# Exploring a minibinder's interface with TrkA

The starting design is a 67-residue helical minibinder that lies against a mostly helical surface of TrkA, a potassium transport protein from Halobacteria.

Target sequence: MIPLRAGRTDSSNETEEASHYILGGGQVGTAIAQQLLAAGQQVTIVDNSYESSDIPGFTGDPATIDVLVEAGVETASTVIVVTRSDRRNLLIAQLVQARFDVPRVIAFVHDPARVPLFAAAGHEPFCVTTAIAETFGETI

Starting binder sequence: SYELYKEYVKMGVSLELVKELIRRSKKTYEKVSKMLDSEASLELVSEYISLYEEVKAEHEIQEALNN

Predicted complex (target, then binder):
Amino acid sequence: MIPLRAGRTDSSNETEEASHYILGGGQVGTAIAQQLLAAGQQVTIVDNSYESSDIPGFTGDPATIDVLVEAGVETASTVIVVTRSDRRNLLIAQLVQARFDVPRVIAFVHDPARVPLFAAAGHEPFCVTTAIAETFGETI
Amino acid sequence: SYELYKEYVKMGVSLELVKELIRRSKKTYEKVSKMLDSEASLELVSEYISLYEEVKAEHEIQEALNN
Repeated sequence: MIPLRAGRTDSSNETEEASHYILGGGQVGTAIAQQLLAAGQQVTIVDNSYESSDIPGFTGDPATIDVLVEAGVETASTVIVVTRSDRRNLLIAQLVQARFDVPRVIAFVHDPARVPLFAAAGHEPFCVTTAIAETFGETI
Repeated sequence: SYELYKEYVKMGVSLELVKELIRRSKKTYEKVSKMLDSEASLELVSEYISLYEEVKAEHEIQEALNN
């Protein structure tokens, strides 16, 4: 006889599953998600091109409020916005912060001149161009 | 403007949310306007203020038609 349900506290862990949400990014978003999973973090991808995989995710446009609601973004501790467009990343970050009051929003920025804009808007900018240049410069 | 309209249709934001987005964006504009070399950033945030004002106007038209 298999001992069942012993020591399990019903419901409370299931209602506290806050996690990282990765919005957009395709292959970049998937690579980031894999790093987070390898570090033992919870992650969910939201992307138009998402296909079922080892990484949990939701297929849809992360610039659409109904998609974000259905994907469960309101439970996120951290949202990471990783589309290829600074314009689109700012739009999504603003929607997320204003609609869901997510405590931490990280947004990729490709134009270094726009980093202060993202910071002024209340987001955590991650400048892809600067990061690539610094990493590559250390190897040459 | 057509690309802005397409984004408006996709957003699905309520009147109350768009008012908040306008408020936040105007605050961001003020902060950025005090920075050096801010022209590109001011242009971008102005585009979002314009988008949100169009969304707000569309909501107000729809409310007038439904009342």

The binder's first helix makes backbone hydrogen bonds with target T64 and I65. Its second runs past target A98 toward A120, and its third covers target R87, L90, L91 and L117. All structures and binding effects described here are computed, not measured. Each candidate makes one or more replacements in the incumbent, the best binder so far.

## 1. T28E

Binder T28, in the second helix, rests against target A120 and A121. Does T28E make the association less stable?

Yes, it is predicted to be far less stable, with no reliable bound arrangement. Two alanines probably offer little compensation for burying a longer, charged side chain. The starting design remains the incumbent.

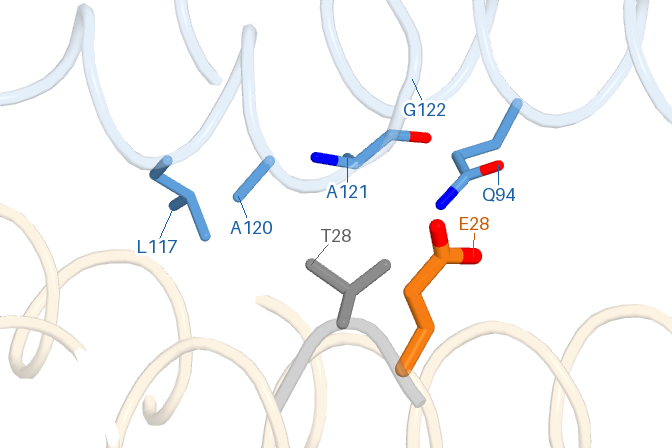
T28E beside target L117, A120 and A121, with the old side chain gray, the new one orange and target residues blue. Throughout, dashed lines are the polar contacts of just the one model drawn; a bond that most other predictions lack is treated as absent in the text.

## 2. E7L

Binder E7, in the first helix, only grazes target L91. What is the likely effect of E7L?

Likely a large loss in binding, and the candidate cannot be placed with confidence. Leucine beside leucine sounds favorable, and the faint original contact does not explain the loss.

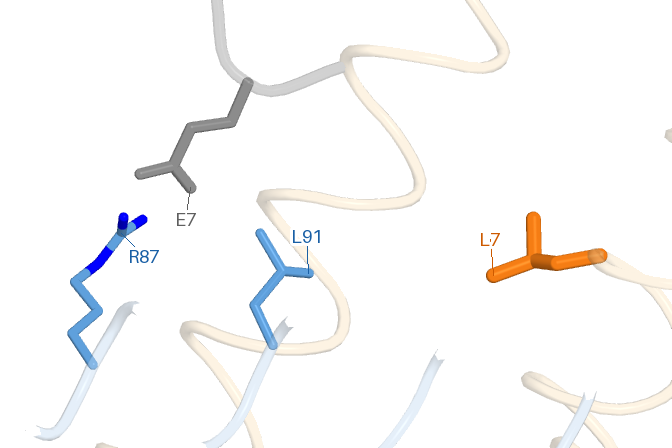
E7L overlaid on the incumbent's pose, near target R87 and L91.

## 3. M11V+T28V+K31H

Binder M11 shares a backbone hydrogen bond with target I65. Binder T28 meets target A120 and A121, while binder K31 leans on that same A120 and bonds to its backbone. Does M11V+T28V+K31H leave binding unchanged?

No, predicted binding falls sharply, and no convincing complex forms. Histidine may lack lysine's reach, but the three effects cannot be separated.

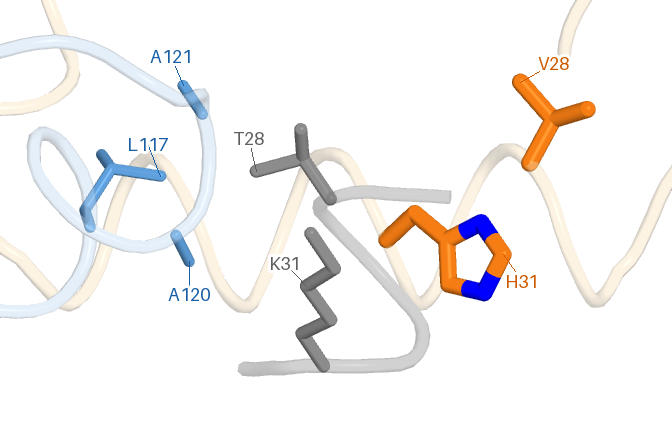
K31H and T28V overlaid on the incumbent's pose, with target L117, A120 and A121.

## 4. E7A+M11I+L21M

Binder E7 brushes target L91, binder M11 bonds to target I65, and binder L21 nestles among target Q94, L95 and A98. Would E7A+M11I+L21M tighten or loosen the grip?

Loosen it greatly, according to the prediction, leaving the binder's placement uncertain. Isoleucine branches close to the backbone and might disturb the hydrogen bond at position 11, though either other replacement could be responsible.

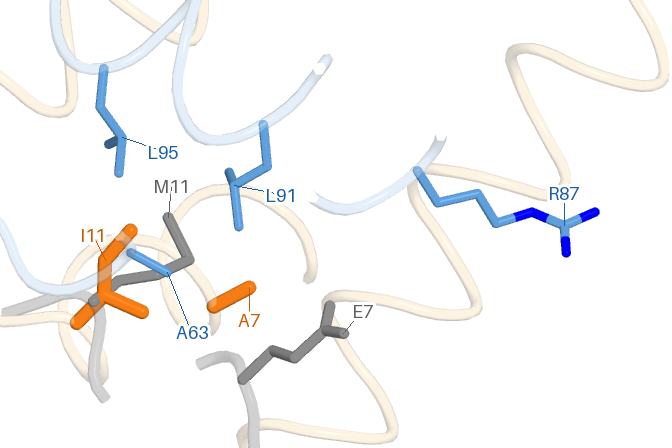
M11I and E7A near target A63, R87, L91 and L95.

## 5. E7Y+L44T+V45I

Binder L44, in the third helix, sits among target R87, L90, R114 and L117. Binder E7 and V45 skim target L91 and L117, respectively. Does E7Y+L44T+V45I gain or lose affinity?

It is predicted to lose a great deal, with no dependable pose. One plausible cause is that small, polar threonine underfills the space leucine occupies.

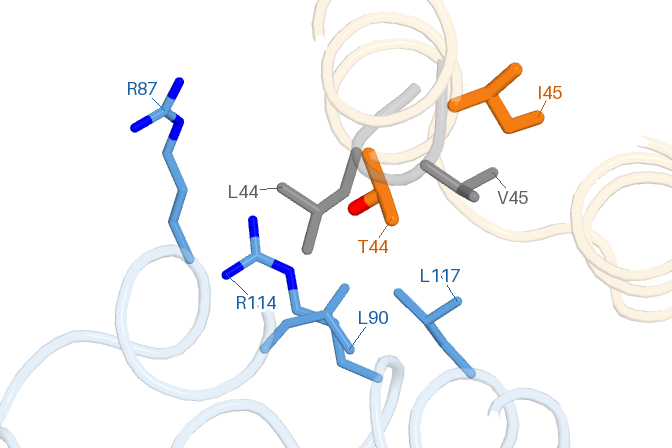
L44T and V45I superimposed on the incumbent's pose, among target R87, L90, R114 and L117.

## 6. Y48K

Binder Y48, also in the third helix, lays its ring against target R87, L90 and L91 and hydrogen-bonds to the arginine's backbone. Does Y48K affect binding?

It seems to: modelled binding weakens severely, and the interface is unresolved. Lysine removes a broad ring and brings positive charge near an arginine, both probably unwelcome.

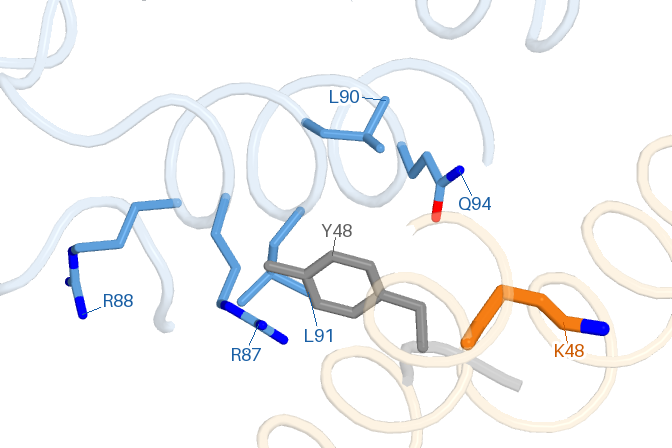
Y48K beside target R87, L90 and L91.

## 7. L17Y+S25H+V45S

Binder L17, in the second helix, fits against target I65, A98 and R99. Binder S25 and V45 lightly touch target Q94 and L117, respectively. Does L17Y+S25H+V45S destabilize the association?

Yes, computed stability drops steeply, and no clear docking emerges. Tyrosine may crowd the leucine's niche, although its effect is not isolated.

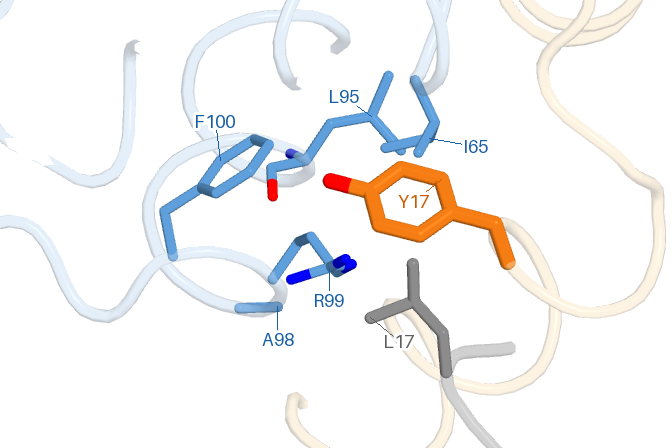
L17Y laid onto the incumbent's pose, near target I65, A98 and R99.

## 8. E7K+K31N+Y48F

Binder E7 lies at the fringe of target L91. Binder K31 and Y48 both provide packing and bond to the backbones of target A120 and R87, respectively. What is E7K+K31N+Y48F likely to do?

It likely costs much of the binding, and yields no trustworthy complex. A charge reversal, a shortened side chain and a missing hydroxyl arrive together, so none can be singled out.

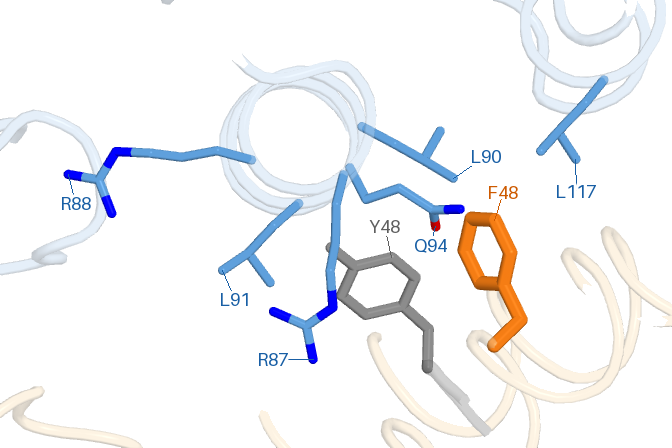
Y48F overlaid on the incumbent's pose, with target R87, L90 and L91.

## 9. L17V

Binder L17 reaches target I65, A98 and R99. Does the conservative replacement L17V leave binding unchanged?

No, predicted binding goes far down, with no settled pose. Valine is still hydrophobic, but it is shorter and less suited to a helix, so it may fail to bridge these target residues.

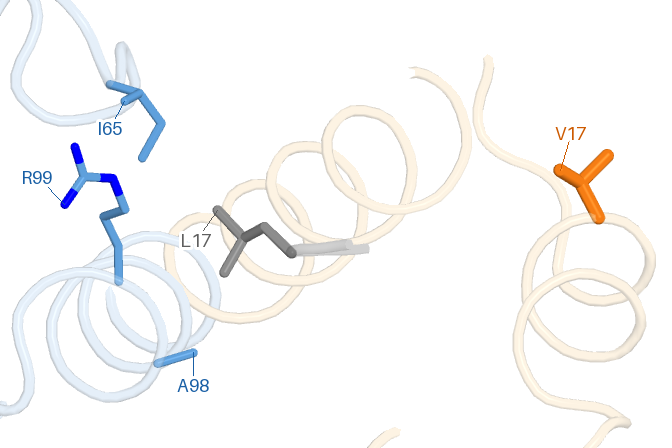
L17V superimposed on the incumbent's pose, beside target I65, A98 and R99.

## 10. E47H

Binder E47, in the third helix, forms a salt bridge with target R87. Would E47H tighten or loosen the hold on TrkA?

It is expected to loosen it considerably, and the bound geometry becomes uncertain. Histidine lacks the negative charge that complements arginine, which suggests that the salt bridge matters. The starting design is still the incumbent.

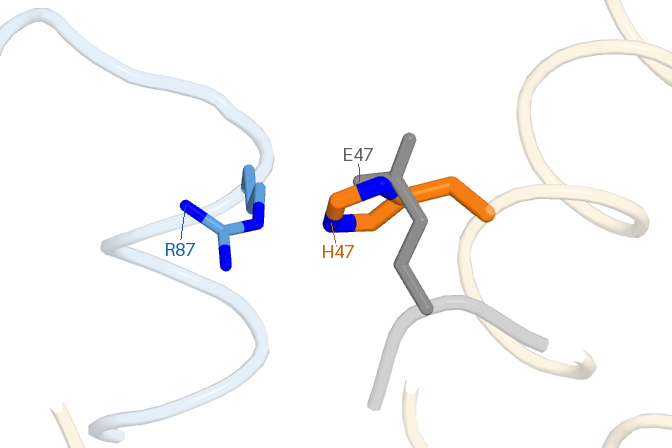
E47H beside target R87.

## 11. Y48F

Binder Y48 covers target R87, L90 and L91 and bonds to the backbone of that arginine. Does a candidate with Y48F alone gain or lose affinity?

It gains predicted affinity and becomes the incumbent. Binder F48 gives up the hydrogen bond but keeps the same packing partners, and binder Y52 gains a hydrogen bond to target Q94. The ring seems to be what this leucine-rich patch needs, while the hydroxyl may not repay the cost of leaving water. The loss in candidate 8 therefore appears to require E7K, K31N or both.

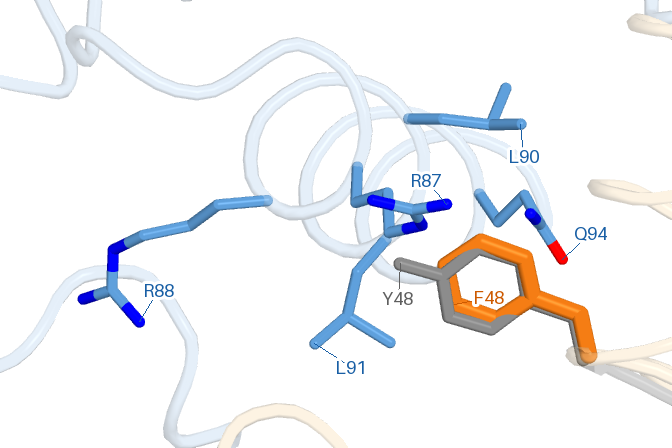
Y48F among target R87, L90, L91 and Q94.

## 12. K10E+V18I+K56L

Binder K10 makes a backbone hydrogen bond to target T64. Binder V18 and K56, in the second and third helices, have no lasting target contact. Does K10E+V18I+K56L affect binding?

It seems to: computed binding improves, and all three replacements join Y48F in the incumbent. Binder E10 now only brushes target T64. Elsewhere, binder A40 settles against target A113 and binder S41 bonds to the backbone of target L117, while binder M35 leaves target P116. These distant changes suggest a shift in seating, but do not reveal which replacement helps.

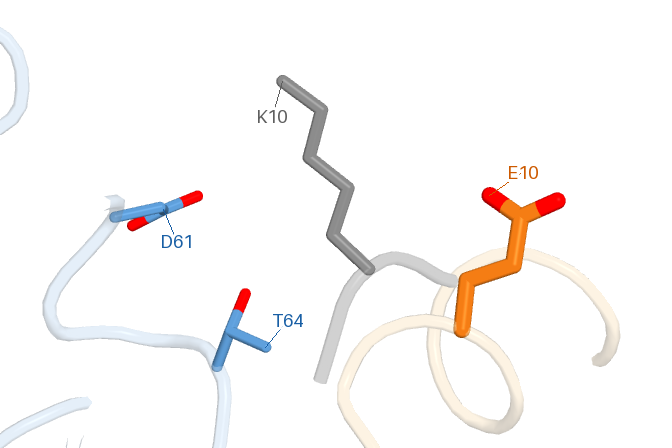
K10E near target D61 and T64.

## 13. M11I+T28M+V32Q

In this incumbent, binder M11 touches target L91 as well as bonding to I65. Binder T28 meets target A120 and A121, and binder V32 rests on target L117. Does M11I+T28M+V32Q make the complex less stable?

Yes, much less in the prediction, with no credible pose. Polar glutamine may suit the target leucine poorly. M11I also appears in the loss of candidate 4, but neither case isolates it.

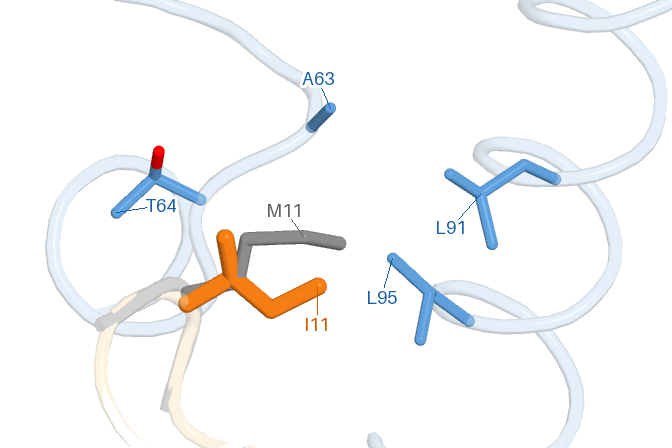
M11I near target A63, T64, L91 and L95.

## 14. L17E+T28Y+L44H

Binder L17 contacts target I65, A98 and R99; binder T28 contacts target A120 and A121; and binder L44 contacts target R87, L90, R114 and L117. What is the likely effect of L17E+T28Y+L44H?

Likely a heavy loss in binding, with no well-defined interface. Making both leucines polar probably sacrifices hydrophobic packing, and tyrosine may be too bulky beside the alanines.

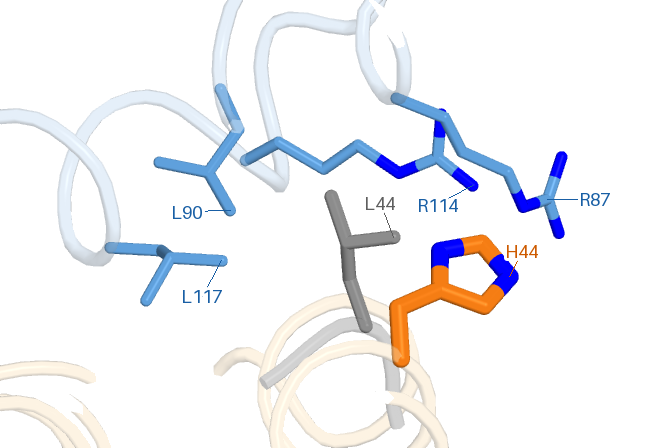
L44H laid onto the incumbent's pose, among target R87, L90, R114 and L117.

## 15. T28V+L36K+V45L

Binder T28 lies against target A120 and A121, and binder V45 now rests on target L117. Binder L36, in a loop, makes no persistent contact. Does T28V+L36K+V45L leave binding unchanged?

Yes, predicted binding is about the same, so the incumbent stays. Binder V28 and L45 keep their predecessors' partners and K36 stays uninvolved, while binder V32 loses touch with target L117. Valine resembles threonine in shape, so position 28 may depend more on compactness than on a hydroxyl. For candidate 3, this shifts suspicion toward M11V or K31H.

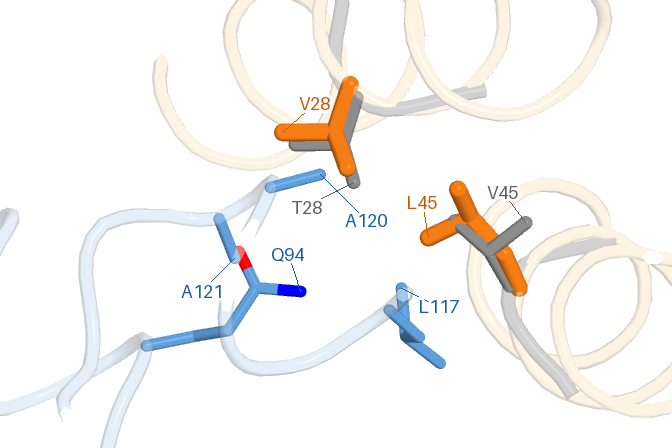
T28V and V45L with target L117, A120 and A121.

## 16. G12N+L21F+F48M

Binder G12, in a loop, grazes target I65. Binder L21 now leans on target Q94, and binder F48 covers target R87, L90 and L91. Would G12N+L21F+F48M tighten or loosen the grip?

The modelled grip loosens greatly, despite new contacts. Binder N12 hydrogen-bonds to target D66, binder F21 spans target Q94, L95 and A98, and binder V13, L44 and Y52 pick up target I65, D86 and L91, respectively. However, binder M48 keeps the target leucines but loses R87, and binder L17 loses target I65. Those losses may outweigh the gains, though the contacts alone cannot settle this.

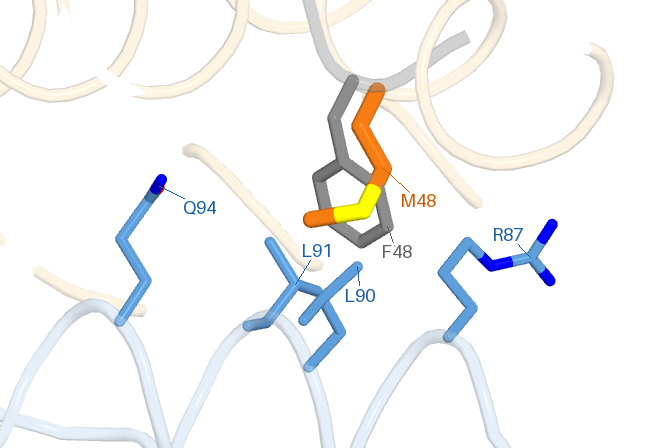
F48M beside target R87, L90, L91 and Q94.

## 17. E10N

Binder E10, in the first helix, has only a glancing contact with target T64. Does E10N gain or lose affinity?

Neither; predicted affinity is about the same, and the incumbent is kept. Binder N10 touches target T64 just as lightly, suggesting that negative charge is not essential here.

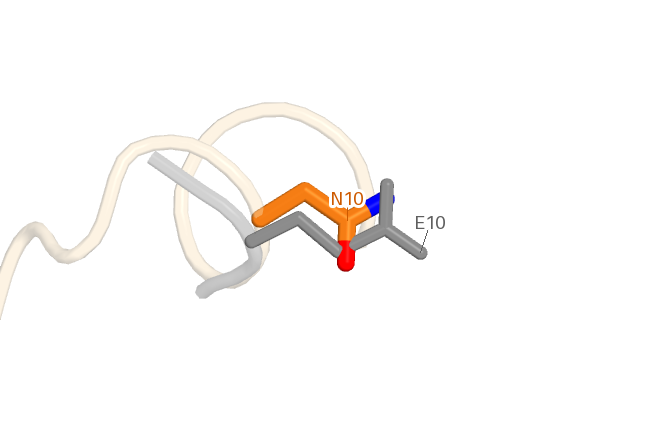
E10N, with no target residue near enough to be drawn.

## 18. L21Y+R24K+S25L

Along the binder's second helix, L21 presses against target Q94, S25 hydrogen-bonds to that glutamine, and R24 rests on target A98. Does L21Y+R24K+S25L affect binding?

It seems to: predicted binding weakens drastically, with no reliable placement. Leucine cannot make serine's side-chain hydrogen bond, and larger residues at both 21 and 25 may crowd target Q94. A contribution from R24K is also possible.

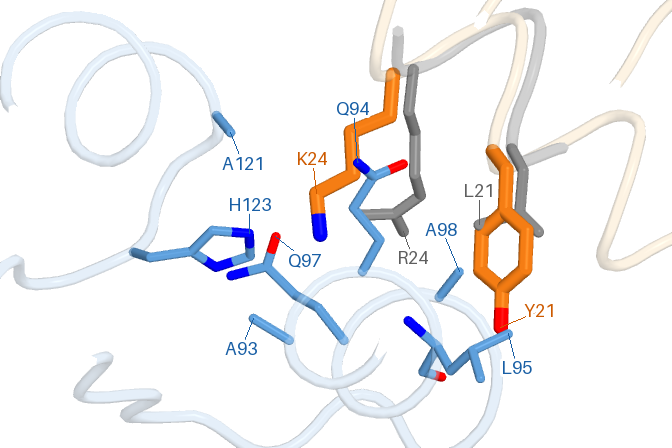
L21Y and R24K overlaid on the incumbent's pose, near target Q94, L95, Q97 and A98.

## The resulting design and what TrkA favors

The best design is candidate 12, carrying K10E+V18I+Y48F+K56L. It is predicted to bind far better than the start, and its interface is modelled with confidence.

Final binder sequence: SYELYKEYVEMGVSLELIKELIRRSKKTYEKVSKMLDSEASLELVSEFISLYEEVLAEHEIQEALNN

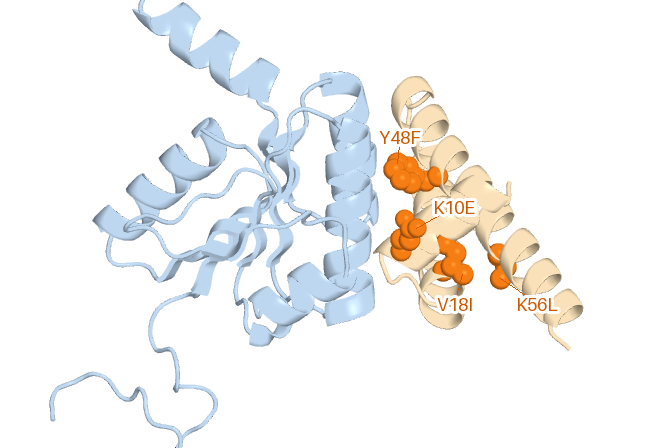
The final complex, with the target pale blue, the binder pale orange and side chains that differ from the start as orange spheres.

The predictions favor a hydrophobic interface supported by well-placed polar contacts. Single replacements give the clearest evidence: phenylalanine at binder position 48 over target R87, L90 and L91; leucine at 17 between target I65, A98 and R99; and glutamate at 47 paired with target R87. Binder position 28 appears to need a compact, uncharged residue, such as threonine or valine, against target A120 and A121.

More tentatively, the combined replacements favor keeping binder M11 by target I65, binder L21 and S25 by target Q94, and binder K31 within reach of the backbone of target A120. They also favor nonpolar binder residues at 32, 44 and 45 around target L117. Binder position 10 accepts glutamate or asparagine.

The predictions disfavor shortening binder L17, putting glutamate at 28, or losing the charge at 47 or the ring at 48. Every candidate that replaces binder E7 or puts an aromatic ring at 21 also fares far worse, although the first pattern is unexplained and the second is never tested alone.